Mutating an antibody Fv against a Flavobacteriaceae carrier domain

The site posed a problem of mixed chemistry. Its mostly helical surface placed leucine, isoleucine, methionine and phenylalanine side chains beside serines and acidic residues, so a binder had to cover nonpolar groups without leaving their polar neighbours stripped of water and unpaired. The target was a carrier domain-containing protein from Flavobacteriaceae, possibly one domain of a larger chain.

Target sequence: MFSFFENKKEKESSSSNEKSSLDIVKELVLRINEDIDTDKIKPEELLENLGLDSIKFMDILLSLEDILGMELEYFIEEIELSEIVRVEDLVNTIDKLKS

Starting antibody Fv: VH: QVQLQQPGTELVKPGASVKLSCKASGYTFTYFSMHWVKQRPGQGLEWIGHIFPYFGKTNYNEKFKRMATLTVDKSSSTAYMQLSSLTSEDSAVYYCARRGLFSVGGDAYWGQGTSVTVSS VL: EIQMTQTTSSLSASLGDRVTISCRASQDINRLLNWYQQKPDGTVKLLIYYADLLNSGVPSRFSGSGSGTDYSLTISNLEQEDIATYFCQQVKSTPRTFGGGTKLEIK

This is the structural model for those sequences.
Amino acid sequence: MFSFFENKKEKESSSSNEKSSLDIVKELVLRINEDIDTDKIKPEELLENLGLDSIKFMDILLSLEDILGMELEYFIEEIELSEIVRVEDLVNTIDKLKS
Amino acid sequence: QVQLQQPGTELVKPGASVKLSCKASGYTFTYFSMHWVKQRPGQGLEWIGHIFPYFGKTNYNEKFKRMATLTVDKSSSTAYMQLSSLTSEDSAVYYCARRGLFSVGGDAYWGQGTSVTVSS
Amino acid sequence: EIQMTQTTSSLSASLGDRVTISCRASQDINRLLNWYQQKPDGTVKLLIYYADLLNSGVPSRFSGSGSGTDYSLTISNLEQEDIATYFCQQVKSTPRTFGGGTKLEIK
Repeated sequence: MFSFFENKKEKESSSSNEKSSLDIVKELVLRINEDIDTDKIKPEELLENLGLDSIKFMDILLSLEDILGMELEYFIEEIELSEIVRVEDLVNTIDKLKS
Repeated sequence: QVQLQQPGTELVKPGASVKLSCKASGYTFTYFSMHWVKQRPGQGLEWIGHIFPYFGKTNYNEKFKRMATLTVDKSSSTAYMQLSSLTSEDSAVYYCARRGLFSVGGDAYWGQGTSVTVSS
Repeated sequence: EIQMTQTTSSLSASLGDRVTISCRASQDINRLLNWYQQKPDGTVKLLIYYADLLNSGVPSRFSGSGSGTDYSLTISNLEQEDIATYFCQQVKSTPRTFGGGTKLEIK
């Protein structure tokens, strides 16, 4: 019975498992471009170079509804869409919406 | 394949209103913003505003907010701009232009423009 | 509101020339700038987006450059079909303001 008690010291930090906004962007990009090398998904990379176009970008925004738990109509006004050009712009947008 | 069809001319009396149309085809109408731009003869371009057809959400240049109203009909893929209380200063070519929400992936496509003449 | 300035309102050049058209923003627009060509018949086309990215179907003799507040459009090996007025537009914020235009003529 005792071996079971000493097991706990290591890890119960659940905060280390929270998905970063960059990881969220990587998953969204993979949903629309399944063959992409995830090493190409860097903060400085142009989203266009990852295969995004305006249609796929709209699909990403709709997918964010599930991830953020809010409707697109609700959060679209807080987004400066004209400024979303690189991976880091989308990451920063998601960070803003999560806060 | 993307097409924006605008009527070529409109003749309007001072003080009247006109409703300009922009019929879109060849793409998913609700996924792209529709912008409207004014050009007086021999002059530059002025941004009037845009509408996002997915929600009907509008943004206006404050200069035009009192006289321009942007709407869409999703079922016919047609954008409209109503101009009210027209004066001779409103005689111009009015363009509709499609823009993607995504700045670097977007193709901007322009209609041929509608020439509006306001005269007695 | 961001002001866009094209100080040269008209420009004359010869076929085969290299021309540069300037555009200045009243504040940093982070390369969120488009270039448009308006032909004499009124037809408008997007040439360059994000300051230096060439739009599909646009000849490679067109190029864009710049950052911050200062931007330019370069046309190399000028051709007859390049007779047009060229406009810059900032797309960073609303209202999405245009420059005053630069009319290009062939001598």

Every complex was a computed model, and every binding outcome a prediction rather than a measurement. Binder residues are labelled VH or VL and numbered sequentially along each chain, not by an antibody convention. Each mutant was compared with the parent sequence, meaning the best design up to that point.

The first mutant, VH F102Y, was far inferior by the score. The CDR-H3 phenylalanine had rested against target L47, E48, L52, D53, S54 and F57, whereas the tyrosine version could not be placed reliably on the target. The added hydroxyl may have been hard to accommodate in this particular background, but there was no dependable structure to show why.

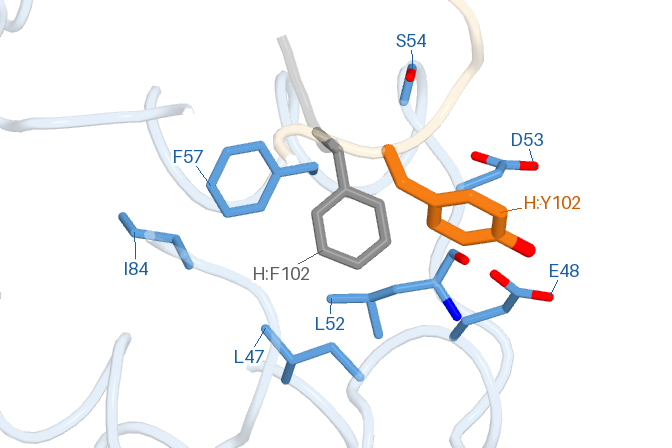
VH F102Y laid onto the earlier design's pose, with the old side chain in gray, the new one in orange, and target residues including L47, L52 and F57 in blue. Only one of the repeated predictions is pictured each time, with dashes for its possible hydrogen bonds; some don't hold up in repeat predictions, and the text doesn't count them.

VH S33Y and VH G106S were made together, and predicted affinity increased. Position 33 in CDR-H1 had no consistent target contact as either residue, and the new CDR-H3 serine only grazed target E48. Elsewhere, VH F52 gained target I76, while VH Y31 lost its hydrogen bond to target D59, VH V104 left target V85, and VL Y50 left target L46. The loops may have settled differently, but neither mutation could be credited alone. Both entered the parent sequence.

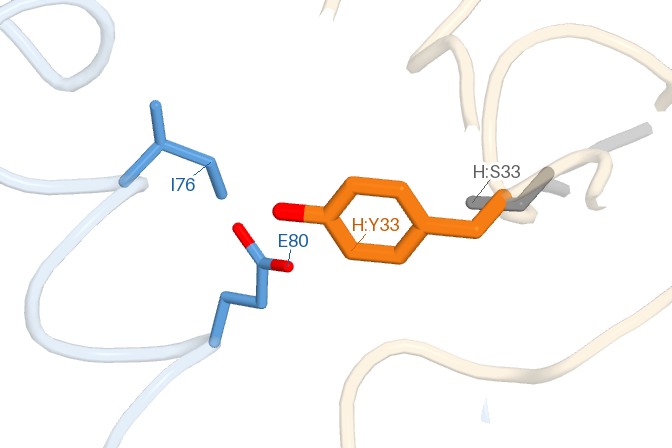
VH S33Y, shown with target I76 and E80.

With VH L101R, predicted affinity decreased sharply. This CDR-H3 leucine had lain against target F57 and M58, and the arginine mutant gave no trustworthy binding arrangement. A longer, charged side chain was probably a poor match for that nonpolar patch, and leucine was kept.

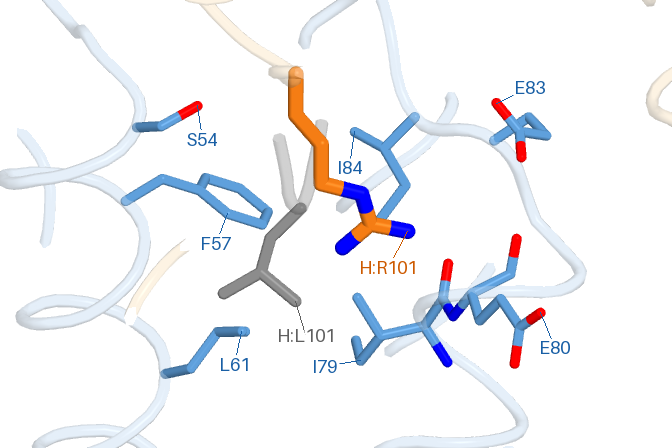
VH L101R laid onto the earlier design's pose, among target residues including S54, F57, L61 and I84.

VH Y54N, in CDR-H2, was inferior by the score. Tyrosine had covered target M58, which the shorter asparagine scarcely reached. Aromatic rings pair well with methionine, so the loss of that surface was a likely cause.

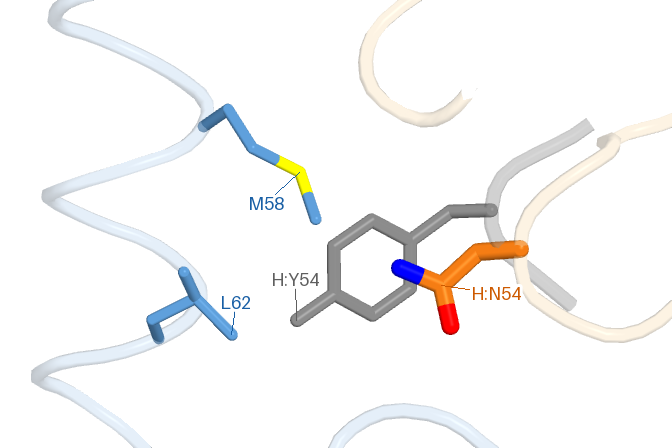
VH Y54N, with target M58 and L62.

Predicted affinity decreased with VL Y50K in CDR-L2. Both residues contacted target V85, so no lost partner accounted for the result. A flexible lysine may have covered the valine less well than a ring, and its positive charge brought no salt bridge despite the acidic target.

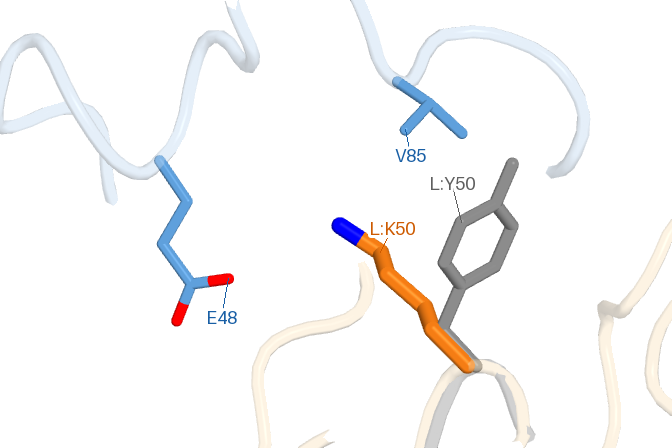
VL Y50K with target E48 and V85, the old binder laid onto the new pose.

VH K57R left predicted affinity about unchanged. The CDR-H2 lysine had only brushed target E73 and E77, while arginine formed salt bridges to both and lay against the latter. The cost of taking charged groups out of water may have cancelled their attraction. The parent sequence retained lysine.

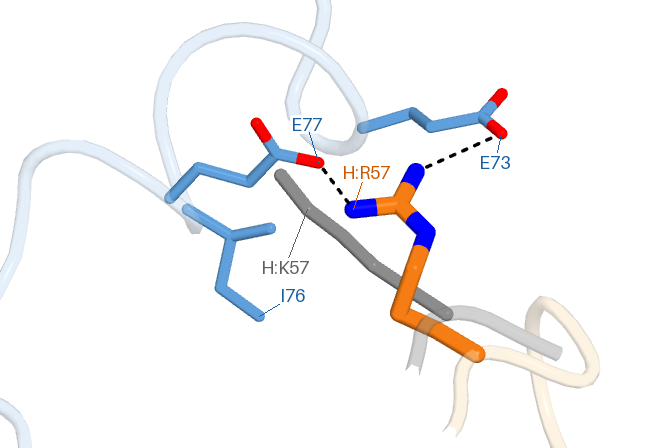
VH K57R, with target E73, I76 and E77.

VH S103V, in CDR-H3, was superior by the score. A hydrogen bond between the serine's backbone and that of target I84 gave way to valine packing against target S82, and VH Y31 recovered its hydrogen bond to target D59. The branched side chain may have fitted the surface better or steadied the loop. The mutation was carried forward.

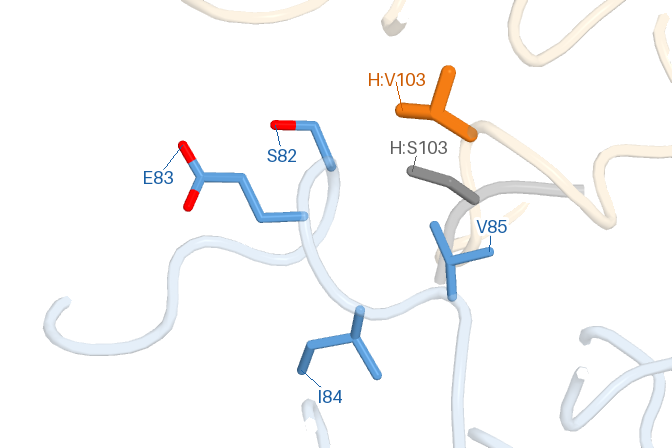
VH S103V, with target S82, E83, I84 and V85.

VH F102Y was tried again on the updated parent sequence and came out about level by the score. Tyrosine kept target L47, L52 and F57, exchanged target D53 for I84, and hydrogen-bonded to the backbones of target E48 and L52. Other contacts shifted both ways: VH F55 gained target I76, for example, while VH Y31 lost its bond to target D59. Phenylalanine stayed, but the contrast with the first mutant suggested that tolerance for the hydroxyl depended on the surrounding sequence.

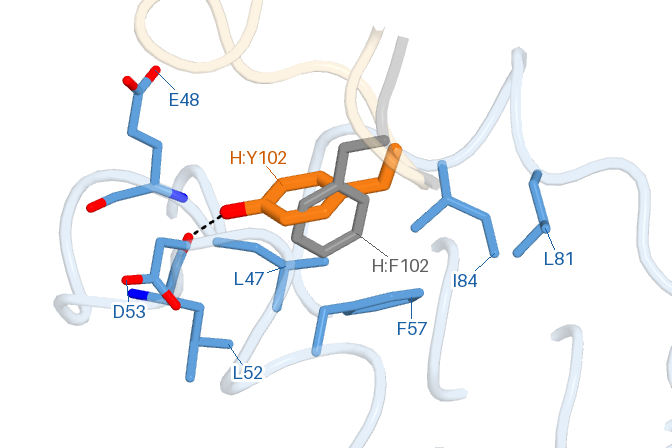
VH F102Y, with target residues including L47, E48, L52, F57 and I84.

VH L101Y caused a large decrease in predicted affinity. In this parent sequence the leucine touched target F57 and L81, and with tyrosine no convincing complex emerged. Taken with the arginine result, this suggested a nonpolar space with little room for larger side chains bearing polar ends.

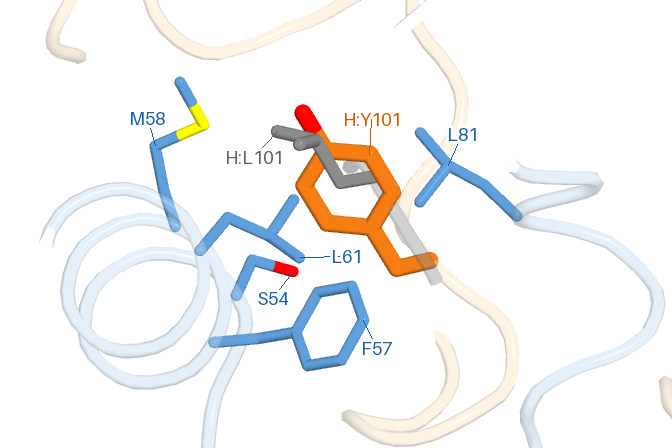
VH L101Y, with target S54, F57, M58, L61 and L81.

The mutant combining VH F32Y and VH F102R was inferior by the score. In CDR-H1, tyrosine preserved the contacts with target S54 and I55. Arginine still met target L47 and F57, but replaced packing against target L52 and D53 with a hydrogen bond to the L52 backbone. VH Y33 also lost a contact it had by then made with target L81. Reduced nonpolar coverage was a plausible cause, although the two mutations were not separated.

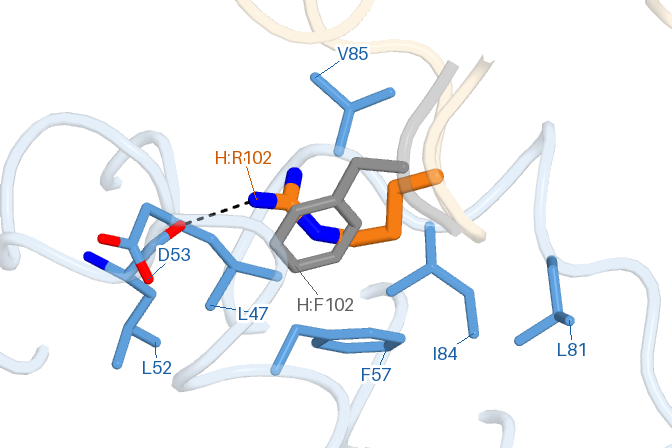
VH F102R, with target residues including L47, L52, D53 and F57.

Pairing VH F32K with VH F55P decreased predicted affinity steeply. The first ring had contacted target S54 and I55, and the second, in CDR-H2, target L72 and E73. The mutant's position on the target was uncertain. Losing either ring, adding a charge near an isoleucine, or constraining the loop with proline could each have contributed.

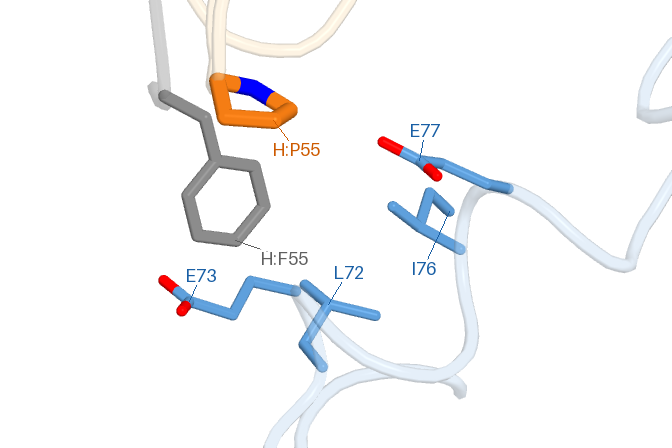
VH F55P, with target L72, E73, I76 and E77.

VH G100R was far inferior by the score. The CDR-H3 glycine had made only glancing contact with target S54, and the mutant yielded no reliable complex. The position may have needed glycine's small size or backbone freedom, a role that its sparse contact would not have revealed.

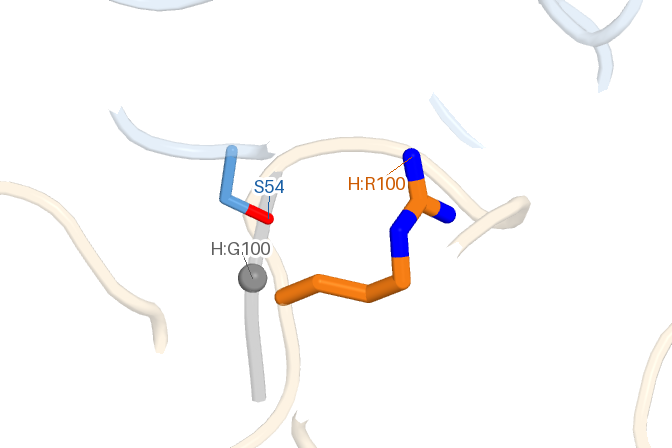
VH G100R, with target S54.

With VH Y31L in CDR-H1, predicted affinity decreased. Tyrosine had spanned target I55 and M58 and hydrogen-bonded to target D59, whereas leucine retained only the isoleucine contact. VH L101 also lost target F57. Hydrophobicity alone apparently did not replace the reach of the tyrosine.

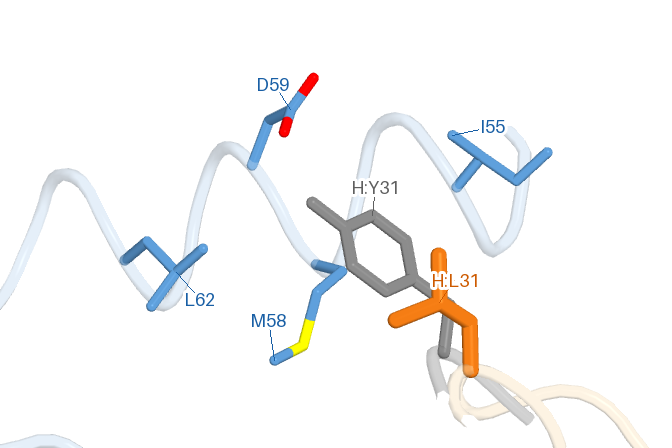
VH Y31L, with target I55, M58, D59 and L62.

VH Y33N together with VH V103G was inferior by the score. Asparagine gave up the tyrosine's contact with target L81, and glycine traded packing against target S82 for a backbone hydrogen bond with target I84. VH F102 lost target L47, while VL Y49 gained packing against target E48. The lost side-chain surface probably outweighed the gains, though the share due to each mutation was unknown.

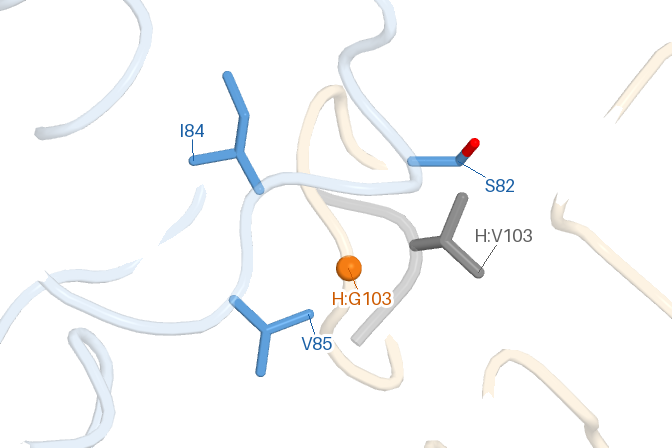
VH V103G, with target S82, I84 and V85.

Predicted affinity decreased for VL Y50F. Phenylalanine kept target V85 and added target L46, so the contacts did not explain the outcome. The tyrosine had hydrogen-bonded to target R86 in the starting design, hinting at a role for its hydroxyl, but that bond was not evident in the current parent sequence.

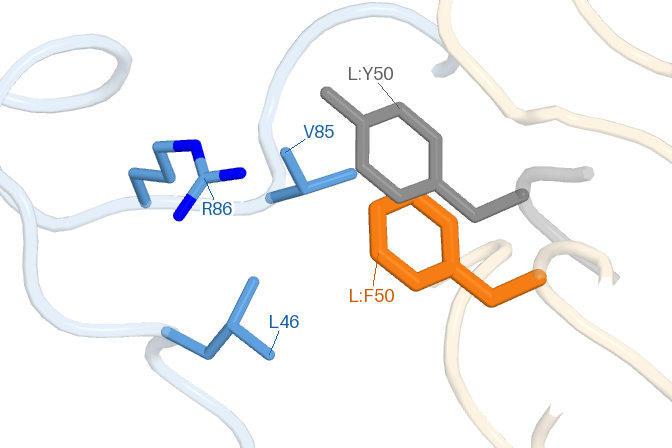
VL Y50F, with target L46, V85 and R86.

VH V103N increased predicted affinity. Valine had simply rested against target S82. Asparagine contacted both target S82 and V85, hydrogen-bonded to the S82 backbone, and paired its own backbone with those of target L81 and I84. VH L101 gained packing against target S54 and VL V91 against target S82, although VH Y31 lost its bond to target D59 and VL K92 its salt bridge to target E83. A compact polar residue seemed to suit this stretch of accessible backbone, and it joined the parent sequence.

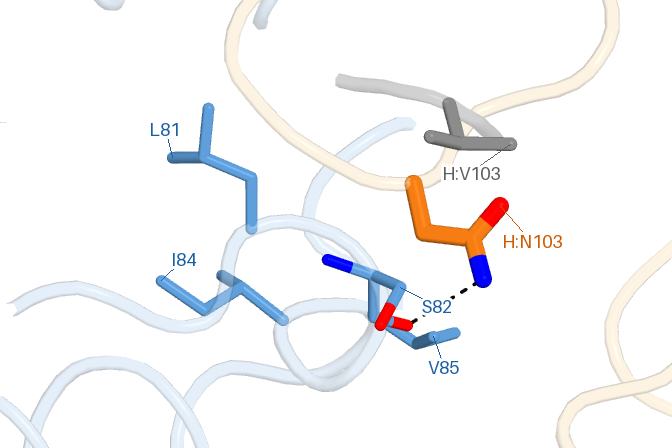
VH V103N, with target L81, S82, I84 and V85.

The mutant carrying VH Y31W and VH N103V was far inferior by the score. Tryptophan kept target I55 and M58 and extended to target D59 and L62. The return to valine, however, removed the hydrogen bonds to target L81, S82 and I84, and VH L101 lost its backbone bond and packing with target S54. The reversion undid a predicted gain and probably explained part of the drop. Tryptophan's wider contact did not compensate, and its bulk may have added to the loss.

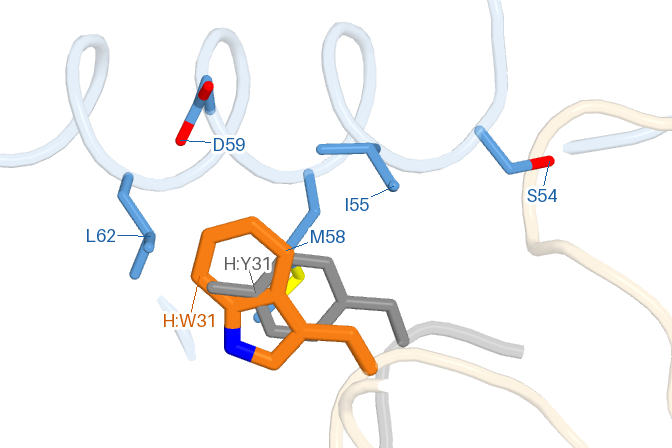
VH Y31W, with target S54, I55, M58, D59 and L62.

The best design overall was therefore the VH V103N mutant, which differed from the start by VH S33Y, S103N and G106S. It was far superior to the starting Fv by the score, and its interface was modelled with confidence.

Final sequence: VH: QVQLQQPGTELVKPGASVKLSCKASGYTFTYFYMHWVKQRPGQGLEWIGHIFPYFGKTNYNEKFKRMATLTVDKSSSTAYMQLSSLTSEDSAVYYCARRGLFNVGSDAYWGQGTSVTVSS VL: EIQMTQTTSSLSASLGDRVTISCRASQDINRLLNWYQQKPDGTVKLLIYYADLLNSGVPSRFSGSGSGTDYSLTISNLEQEDIATYFCQQVKSTPRTFGGGTKLEIK

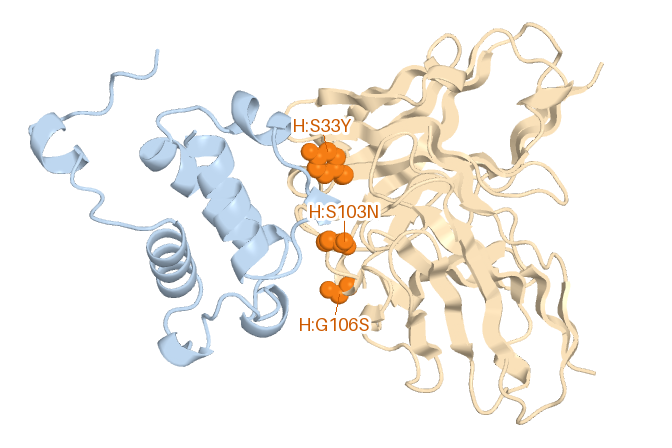
The whole final complex, with the target in pale blue, the binder in pale orange, and side chains that differ from the start as orange spheres.

The predictions favored a binder that covered the target's nonpolar surface with its VH loops. In CDR-H3, that meant leucine at VH 101 against target F57 and M58, and an aromatic ring at VH 102 against target L47, L52 and F57, with tyrosine matching phenylalanine only in a later background. Tyrosine was preferred at VH 31 over target I55 and M58, at VH 54 over target M58, and at VL 50 beside target V85. VH F32, Y33, F52 and F55 completed the aromatic surface, though none was tested alone, and the benefit of VH Y33 was not separated from that of VH S106.

The best-supported polar choice was asparagine at VH 103, hydrogen-bonded along the target backbone at L81, S82 and I84. Extra salt bridges from VH 57 made little predicted difference, and the target's acidity was a poor guide to placing positive charge. The predictions disfavored arginine at VH 100, arginine or tyrosine at VH 101, lysine or phenylalanine at VL 50, and smaller nonaromatic replacements for the tyrosines covering target M58.